Designing a minibinder against a Pseudomonas DUF2591 domain-containing protein

Target, a DUF2591 domain-containing protein from Pseudomonas: MSDRELLALAAKALDDPKLFANTTGGPWQYWIGFCEEMQCDVTRLWNPLEDDGDALRLANSVRLTIYHADLAVVVKHKQYSWEWLGEMVPEDGGDRNAAARRAIVRAAAEIGKSMQEKH

Starting binder, a 70-residue minibinder: MDIKLYREAEKLYKKAKRQYRISKHAYEFWKIATKADVALIEYGNGEITTDEFSEELEILLKNYEEVLNR

A model of the two together, with the target as the first chain:
């Protein structure tokens, strides 16, 4: 599954009307507000795979439990059952923040996928 | 808490971590080591019962032996 597909499913799980993508393949964005001086909508990029804040807000919004294991970040959810979601963090130089972001996005994407299949 | 069972899980974790470093099946041993690590956290926090912990440990021990003998 591509990063683009993961983000789309994670966005579905977040279910925030201010979160959108303008075109197929375009970046996900958050609507911030309308600027009266500029007479335009103000937006910011949204990417929880790259941005710690976006990842944290996503995890909090869908209420993920995060376990910091020795060699992994493992994500669980009380209500949603999935086999196992962990991202490797090798002892010899792993980026635990990137692993956490990816585990969070993968877990949110599973929630979003579940919502699609539910009708 | 069942201390003997806890120590058994720690031994499995250490064995799986060692195999992760040297085995051609590194990914499978990483999964076993990580599941053991998480089970130790959950049990230590009181999130799962001794029976639940024992059941998980049995599964992981079987998986360990299976991968080791591939």
């Amino acid at each position: 599954m591509s990063d683009r597909e993961l983000l789309a499913l994670a966005a579905k799980a977040l279910d925030d009307p201010k979160l959108f993508a303008n075109t197929t393949g375009g970046p996900w964005q958050y609507w911030i507000g309308f600027c009266e001086e500029m007479q335009c909508d103000v937006t910011r990029l949204w990417n929880p795979l790259e941005d710690d804040g976006d990842a944290l807000r996503l995890a909090n919004s869908v209420r993920l439990t995060i376990y910091h294991a020795d060699l992994a970040v493992v994500v669980k959810h009380k209500q949603y059952s999935w086999e196992w979601l962990g991202e490797m963090v090798p002892e010899d130089g792993g980026d635990r923040n990137a692993a956490a972001r990816r585990a969070i996005v993968r877990a949110a994407a599973e929630i979003g996928k579940s919502m699609q299949e539910k009708h | 808490m069942d201390i003997k069972l806890y120590r058994e899980a720690e031994k499995l974790y250490k064995k799986a971590k060692r195999q992760y470093r040297i085995s051609k099946h590194a990914y499978e041993f990483w999964k076993i080591a990580t599941k053991a690590d998480v089970a130790l956290i959950e049990y230590g926090n009181g999130e799962i019962t001794t029976d639940e912990f024992s059941e998980e440990l049995e599964i992981l021990l079987k998986n360990y032996e299976e991968v080791l003998n591939r």

The target site combines strand residues (Y67, H68, A69, A72, V74, K76, M88) with loop residues (D70, L71, E83, W84, E91), forming a largely nonpolar surface with scattered charges. The binder meets it with helix 1, helix 2 and the loop that follows. All structures and outcomes here reflect how a prediction model sees the interface, and none is a laboratory measurement. Each round mutates the reference, meaning the best design so far. Mutations are always in the binder.

Round 1 makes W30→A in helix 2. The tryptophan hydrogen-bonds to the backbone of target L71 and lies against L71, A72, W84, E87 and M88. The mutation is a probable improvement and becomes the reference. Alanine touches only M88. Binder Y27 replaces Y20 against M88, and binder K35 gains a salt bridge to target E83. Removing the large ring may let the rest of helix 2 settle more comfortably.

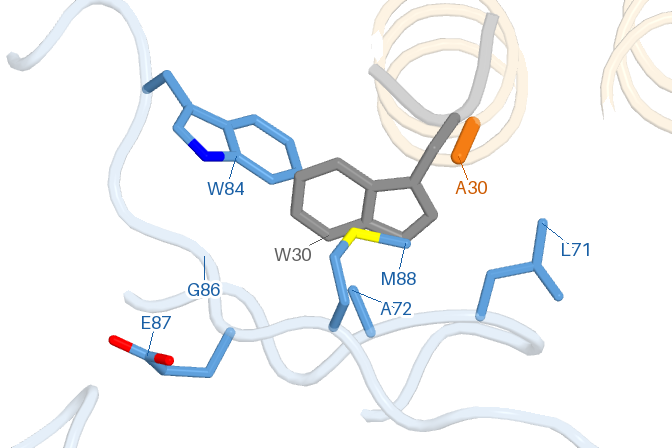
W30→A, with the old side chain in gray, the new one in orange, and target residues including L71, W84 and M88 in blue. Only one of the repeated predictions is pictured each time, with dashes for its possible hydrogen bonds; the text counts only contacts that most of the models share.

Round 2 makes I3→E at a helix 1 position with no lasting target contact. The mutant is classed as affinity-neutral in the prediction, and the reference stands. Glutamate does not engage the target either, which probably explains why the added charge matters little.

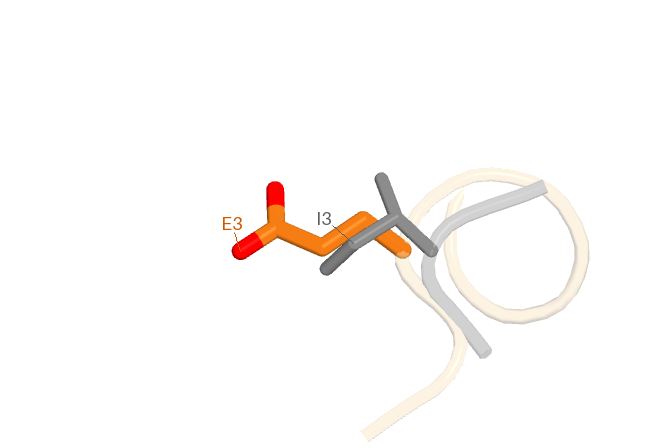
I3→E, with no target residue near enough to draw.

Round 3 combines R21→K and E42→W. R21, in helix 1, forms a salt bridge with target E91. E42, in helix 2, pairs with target K76 and both rests against and hydrogen-bonds to Y67. The predicted effect is to weaken binding greatly, so the pair is dropped. The binder can no longer be placed reliably. Tryptophan cannot supply a charge for K76 and lysine has less reach than arginine, but their effects cannot be separated.

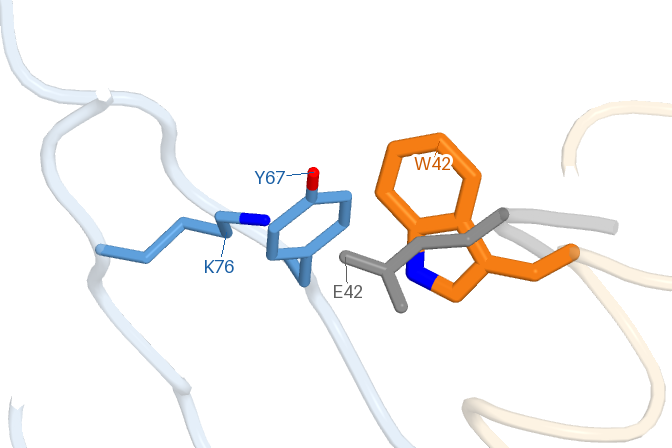
E42→W, shown with target Y67 and K76.

Round 4 makes T50→S in helix 3, where threonine is not part of the interface. Judged against the reference, it confers essentially no change in predicted binding and is not kept. Serine also stays clear of the target, so the missing methyl group seems unimportant.

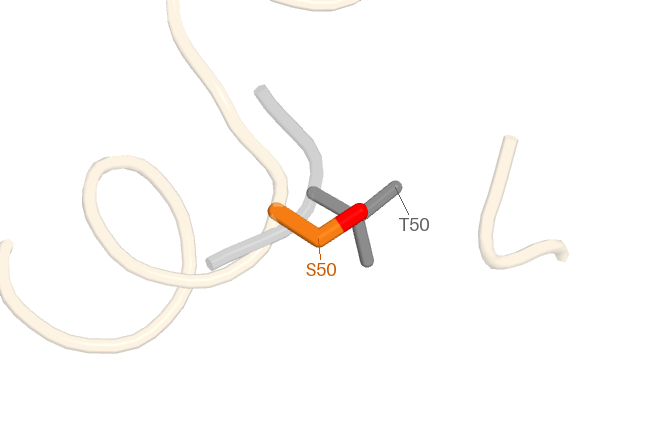
T50→S, with no target residue within drawing range.

Round 5 combines V38→E and E47→Y. V38, in helix 2, sits against target Y67 and V74, while E47, in the loop, hydrogen-bonds to Y67. The computed outcome is a large loss, and the reference stays. No dependable binding arrangement emerges. Burying a carboxylate against nonpolar side chains is a plausible cause, though replacing E47 may also contribute.

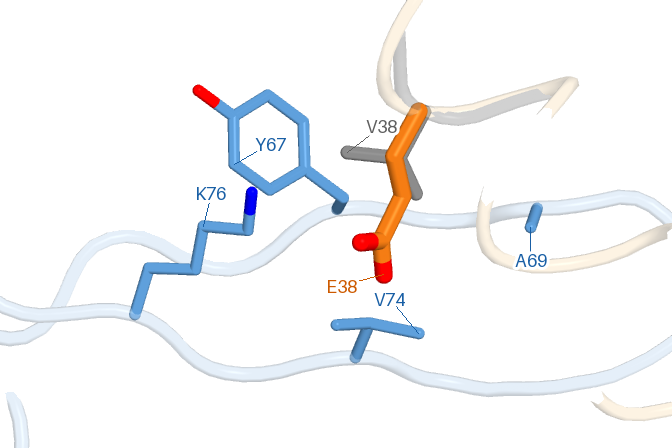
V38→E, laid onto the earlier design's pose, with target Y67, A69, V74 and K76.

Round 6 combines A39→L in helix 2, T49→S in the loop and T50→S in helix 3. None of the original residues holds a contact with the target. With these mutations binding would probably be improved, and all three enter the reference. The new residues also stay off the target, and binder K17 loses its salt bridge to target D70, so the contacts do not explain the gain. T50→S was neutral alone, which hints at the other two or at the combination.

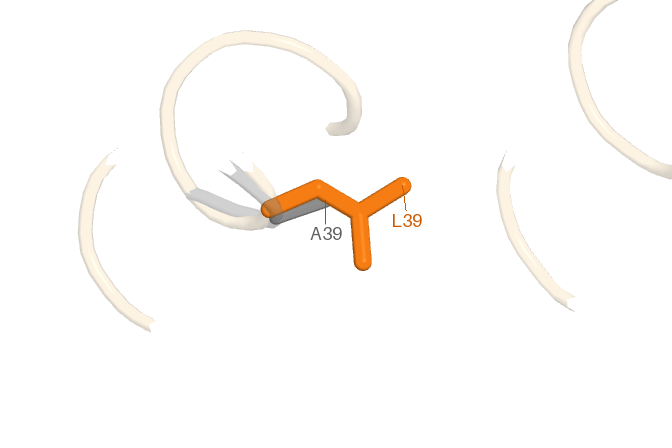
A39→L, with no target residue close enough to show.

Round 7 makes A30→W, restoring the original residue where alanine touches target M88. This is a probable impairment, and alanine stays. Tryptophan recovers its hydrogen bond to the L71 backbone and its broad contact from L71 to M88. Binder K17 pairs with D70 again, and a close approach between the like charges of binder D37 and target D70 disappears. However, binder Y27 leaves M88. As in round 1, the more extensive contacts of tryptophan apparently do not make up for a poorer overall fit.

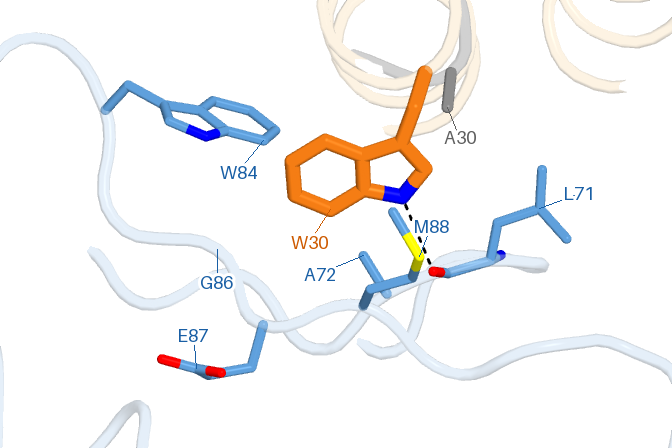
A30→W, shown with target L71, A72, W84, E87 and M88.

Round 8 combines R21→K, A30→L and V38→L. The original residues meet target E91, M88, and the Y67 and V74 pair, respectively. The prediction classes the mutant as strongly affinity-reducing, and it is discarded. Its position on the target is uncertain. The two leucines may crowd the face of helix 2, but R21→K, also present in round 3, cannot be ruled out.

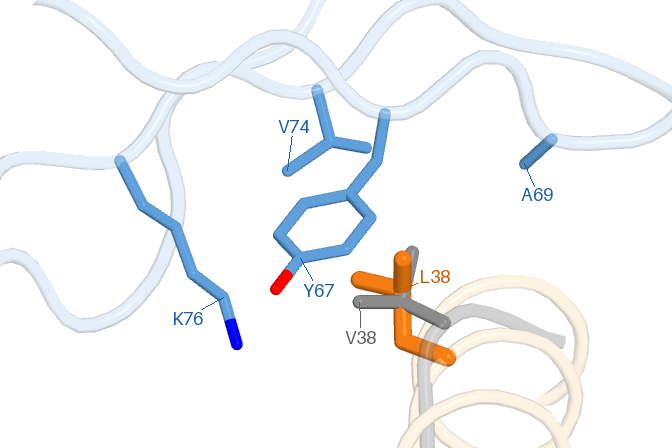
V38→L, shown with target Y67, A69, V74 and K76.

Round 9 combines E42→R and E47→R. E42 rests against target Y67 and pairs with K76, and E47 hydrogen-bonds to Y67. Together the mutations are expected to weaken binding sharply, so both glutamates stay. R42 still lies against Y67 but has no salt bridge, and R47 lets go of the target. Placing positive charge near K76 probably turns an attraction into a repulsion.

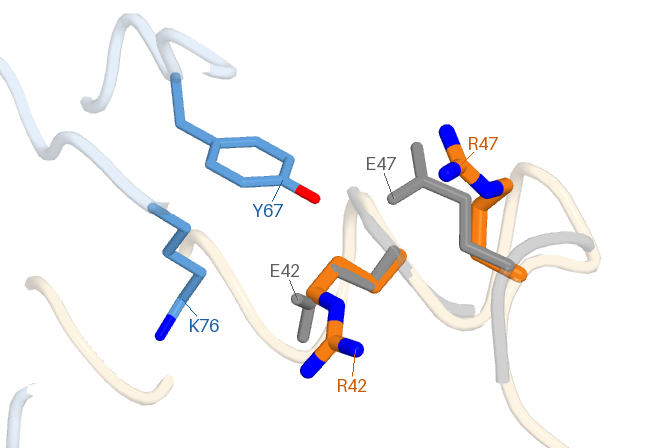
E42→R and E47→R, shown with target Y67 and K76.

Round 10 combines K31→R, A33→V and K35→R, all in helix 2. Both lysines lie against target W84, K35 also pairs with E83, and A33 just grazes L71. Against the reference, the set confers much diminished predicted binding and is not kept. R31 stays on W84, V33 makes fuller contact with L71, and binder K17 regains D70. But R35 only brushes E83 and W84, and binder Y27 leaves M88. Conserving charge apparently does not conserve the fit, although the added bulk at 33 could share the blame.

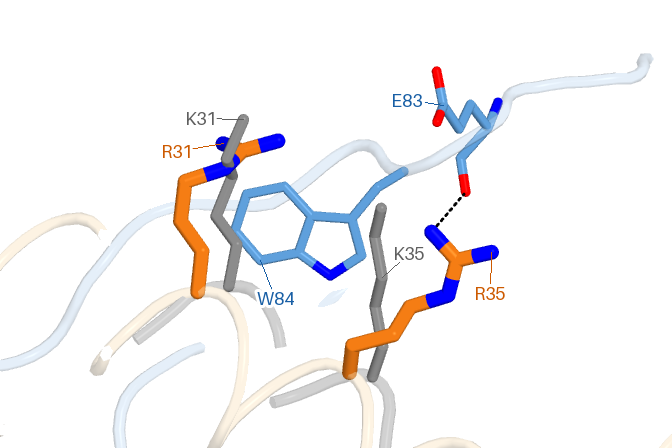
K35→R and K31→R, shown with target E83 and W84.

Round 11 makes Q19→E at a helix 1 position that does not engage the target. The predicted outcome is a wash, leaving the reference unchanged. Glutamate likewise makes no lasting contact. The salt bridge from binder K17 to target D70 returns, which suggests that this bridge counts for little by itself.

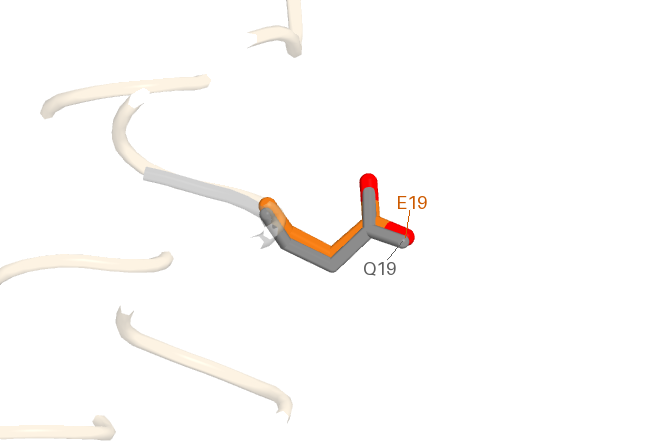
Q19→E, with no target residue near enough to appear.

Round 12 combines T34→I, V38→L and I41→L along helix 2. T34 touches target A72 and W84, V38 touches Y67 and V74, and I41 touches Y67. Binding would probably be badly compromised, and the set is dropped. I34 now meets L71, A72 and M88, while both leucines add W84 to their contacts. Binder D37 picks up Y67, and K17 pairs with D70. Meanwhile binder K31 and K35 lose W84, and K35 loses E83. The reshaped nonpolar face seems to gain its contacts at the lysines' expense.

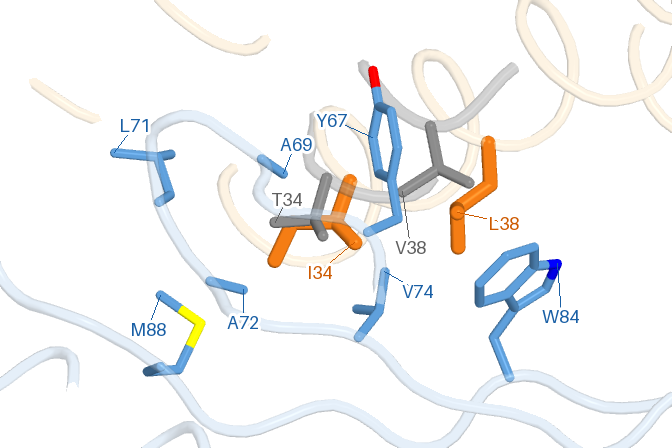
T34→I and V38→L, shown with target residues including Y67, A72, V74, W84 and M88.

Round 13 makes A30→V, where alanine touches target M88. This is a probable impairment, and a large one, so alanine is retained. Valine reaches L71 as well as M88, and binder Y27 gains a hydrogen bond to W84, so lost contacts are not the explanation. Valine costs more than the much larger tryptophan did. Perhaps its branching next to the backbone suits both the helix and this space poorly.

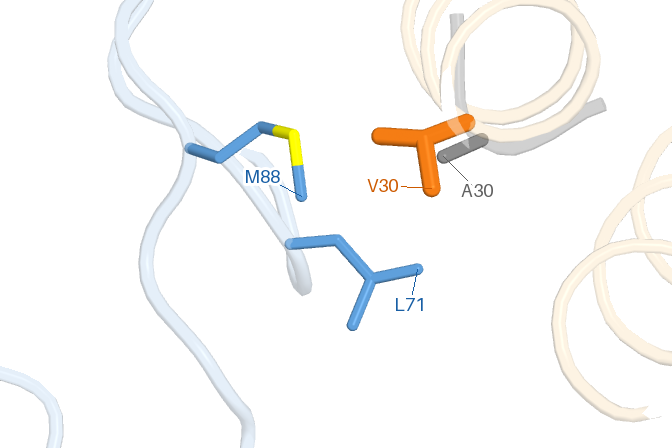
A30→V, shown with target L71 and M88.

Round 14 makes E42→L alone, replacing the residue that pairs with target K76 and rests against Y67. The mutant is predicted to be strongly affinity-reducing and is set aside. Leucine keeps the Y67 contact but cannot form the salt bridge. Binder V38 also loses Y67 and K35 loses E83, although K17 regains D70. The negative charge at 42 probably helps hold helix 2 in place, consistent with rounds 3 and 9.

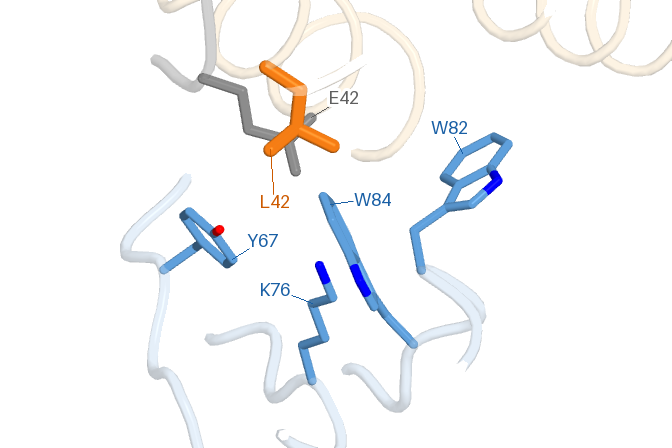
E42→L, shown with target Y67, K76, W82 and W84.

Round 15 combines T34→S and L60→I. T34 touches target A72 and W84, whereas L60, in helix 3, lies outside the interface. The pair is predicted to strengthen binding and becomes the reference. Serine keeps W84 and gives up A72, I60 stays off the target, and binder E47 now rests against Y67 as well as hydrogen-bonding to it. A smaller residue at 34 may let the helix seat better, but an indirect effect of I60 is also possible.

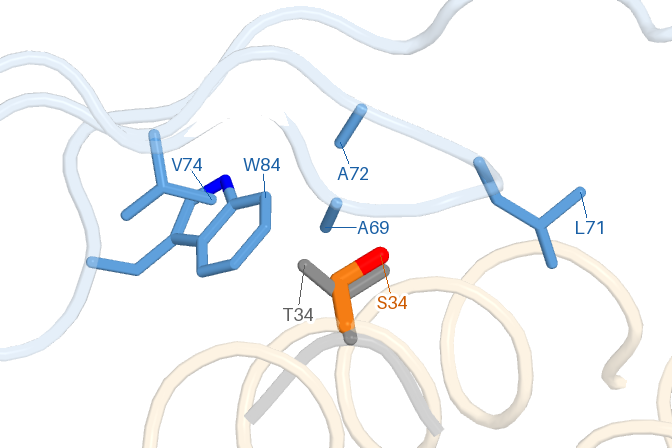
T34→S, shown with target A69, L71, A72, V74 and W84.

Round 16 combines Y27→E and S34→I in helix 2. Y27 lies against target M88, and S34 against W84. Relative to the reference, they confer far poorer predicted binding, and neither is kept. E27 loses the target altogether. I34 spreads across L71, A72, W84 and M88, while binder K35 loses both E83 and W84. K35 also came away with I34 in round 12, suggesting that bulk here displaces it. Losing the aromatic ring on M88 may add to the cost.

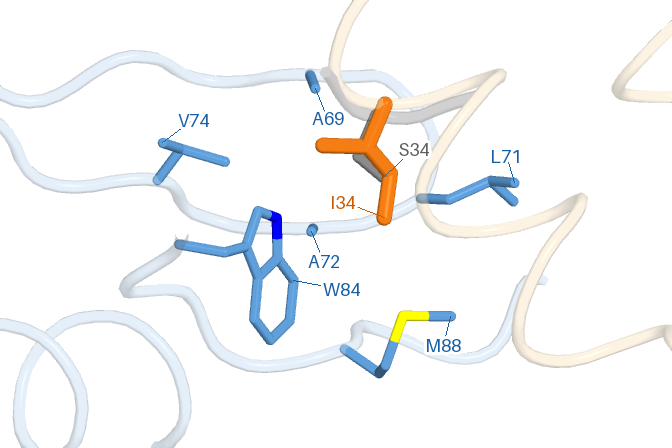
S34→I, shown with target residues including L71, A72, W84 and M88.

Round 17 makes K35→P, replacing the lysine that pairs with target E83 and lies along W84. The modelled outcome is a heavy loss, and lysine stays. The prediction finds no convincing placement for the binder. Proline removes the charge and the long side chain, and it probably distorts helix 2 in the middle of the binding face.

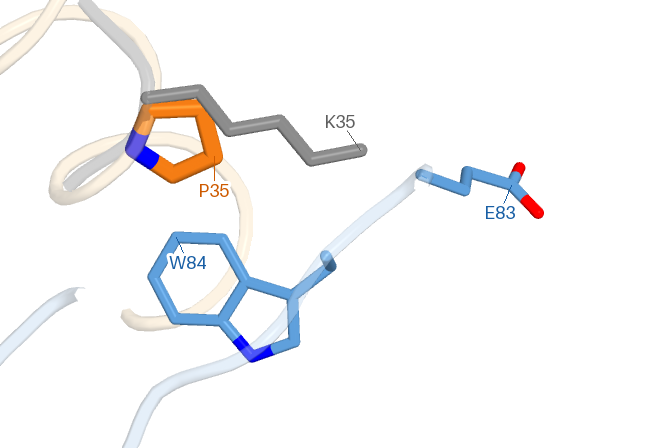
K35→P, shown with target E83 and W84.

Round 18 combines Y27→F and I41→N. Y27 touches target M88, and I41 touches Y67. Binding would probably be severely compromised, so the reference holds. F27 keeps M88, but N41 hardly reaches Y67, and binder E47 no longer rests against that ring. Losing nonpolar cover on Y67 is the likelier cause, though neither mutation is tested alone.

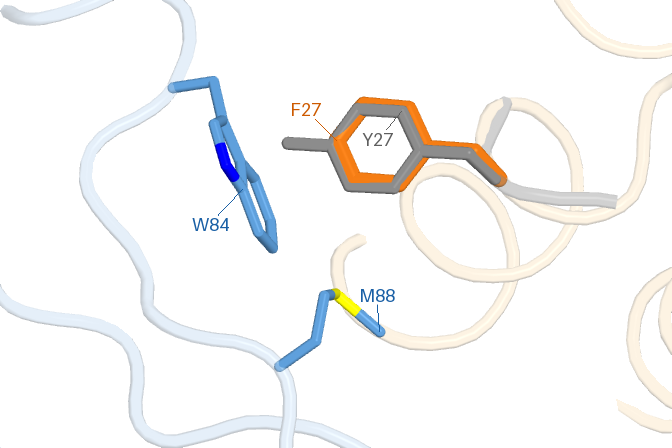
Y27→F, shown with target W84 and M88.

Round 19 combines K17→L, S34→K and E47→K. In the current reference K17 pairs with target D70, S34 touches W84, and E47 rests against and hydrogen-bonds to Y67. The set is a probable major impairment and is not adopted. No reliable complex is predicted. Removing the partner of D70, putting a long charged side chain at 34 and reversing the charge at 47 could each contribute.

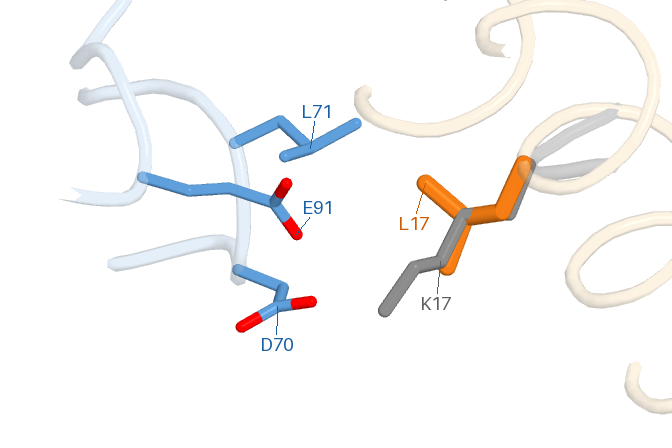
K17→L, laid onto the earlier design's pose, with target D70, L71 and E91.

The best design overall is the reference from round 15, carrying W30→A, T34→S, A39→L, T49→S, T50→S and L60→I. Its predicted binding is far better than that of the starting design, and its interface is modelled with confidence.

Final binder: MDIKLYREAEKLYKKAKRQYRISKHAYEFAKIASKADVLLIEYGNGEISSDEFSEELEIILKNYEEVLNR

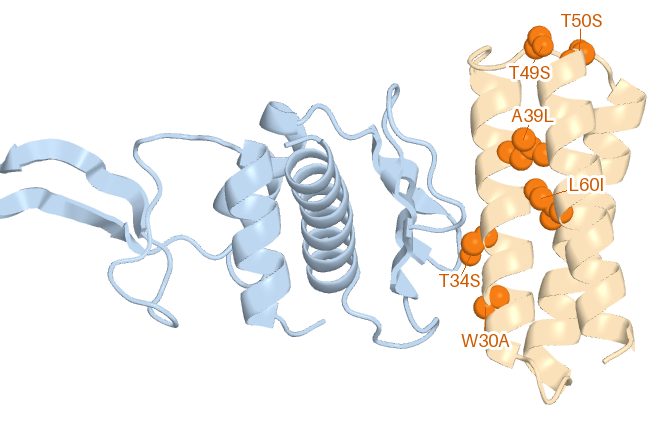
The final complex, with the target in pale blue, the binder in pale orange, and side chains that differ from the start as orange spheres.

The predictions favor a binder whose helix 2 carries most of the interface, with small residues facing target M88 and W84: alanine at 30 and, less certainly, serine at 34. Around them they favor an aromatic residue at 27 against M88, lysines at 31 and 35 along W84 with K35 reaching E83, and nonpolar V38 and I41 on Y67, with V38 also covering V74. Glutamate at 42, paired with target K76, is the best-supported charge requirement. Glutamate at 47 also suits Y67, though it is changed only in combinations.

The favored design also keeps binder D37 against target A69 and the D70 backbone, Y13 and K17 at D70, Y20 on L71 and R21 at E91, although none is tested individually. The predictions disfavor bulky or branched residues at 30, proline within helix 2 and loss of the acid at 42. On evidence from combined mutations, they also disfavor larger residues at 34 and 38, polar residues at 38 and 41, and positive charge at 47. Extra contacts alone do not improve predicted binding to this target, and designs tend to fare best when helix 2 reaches both E83 and K76.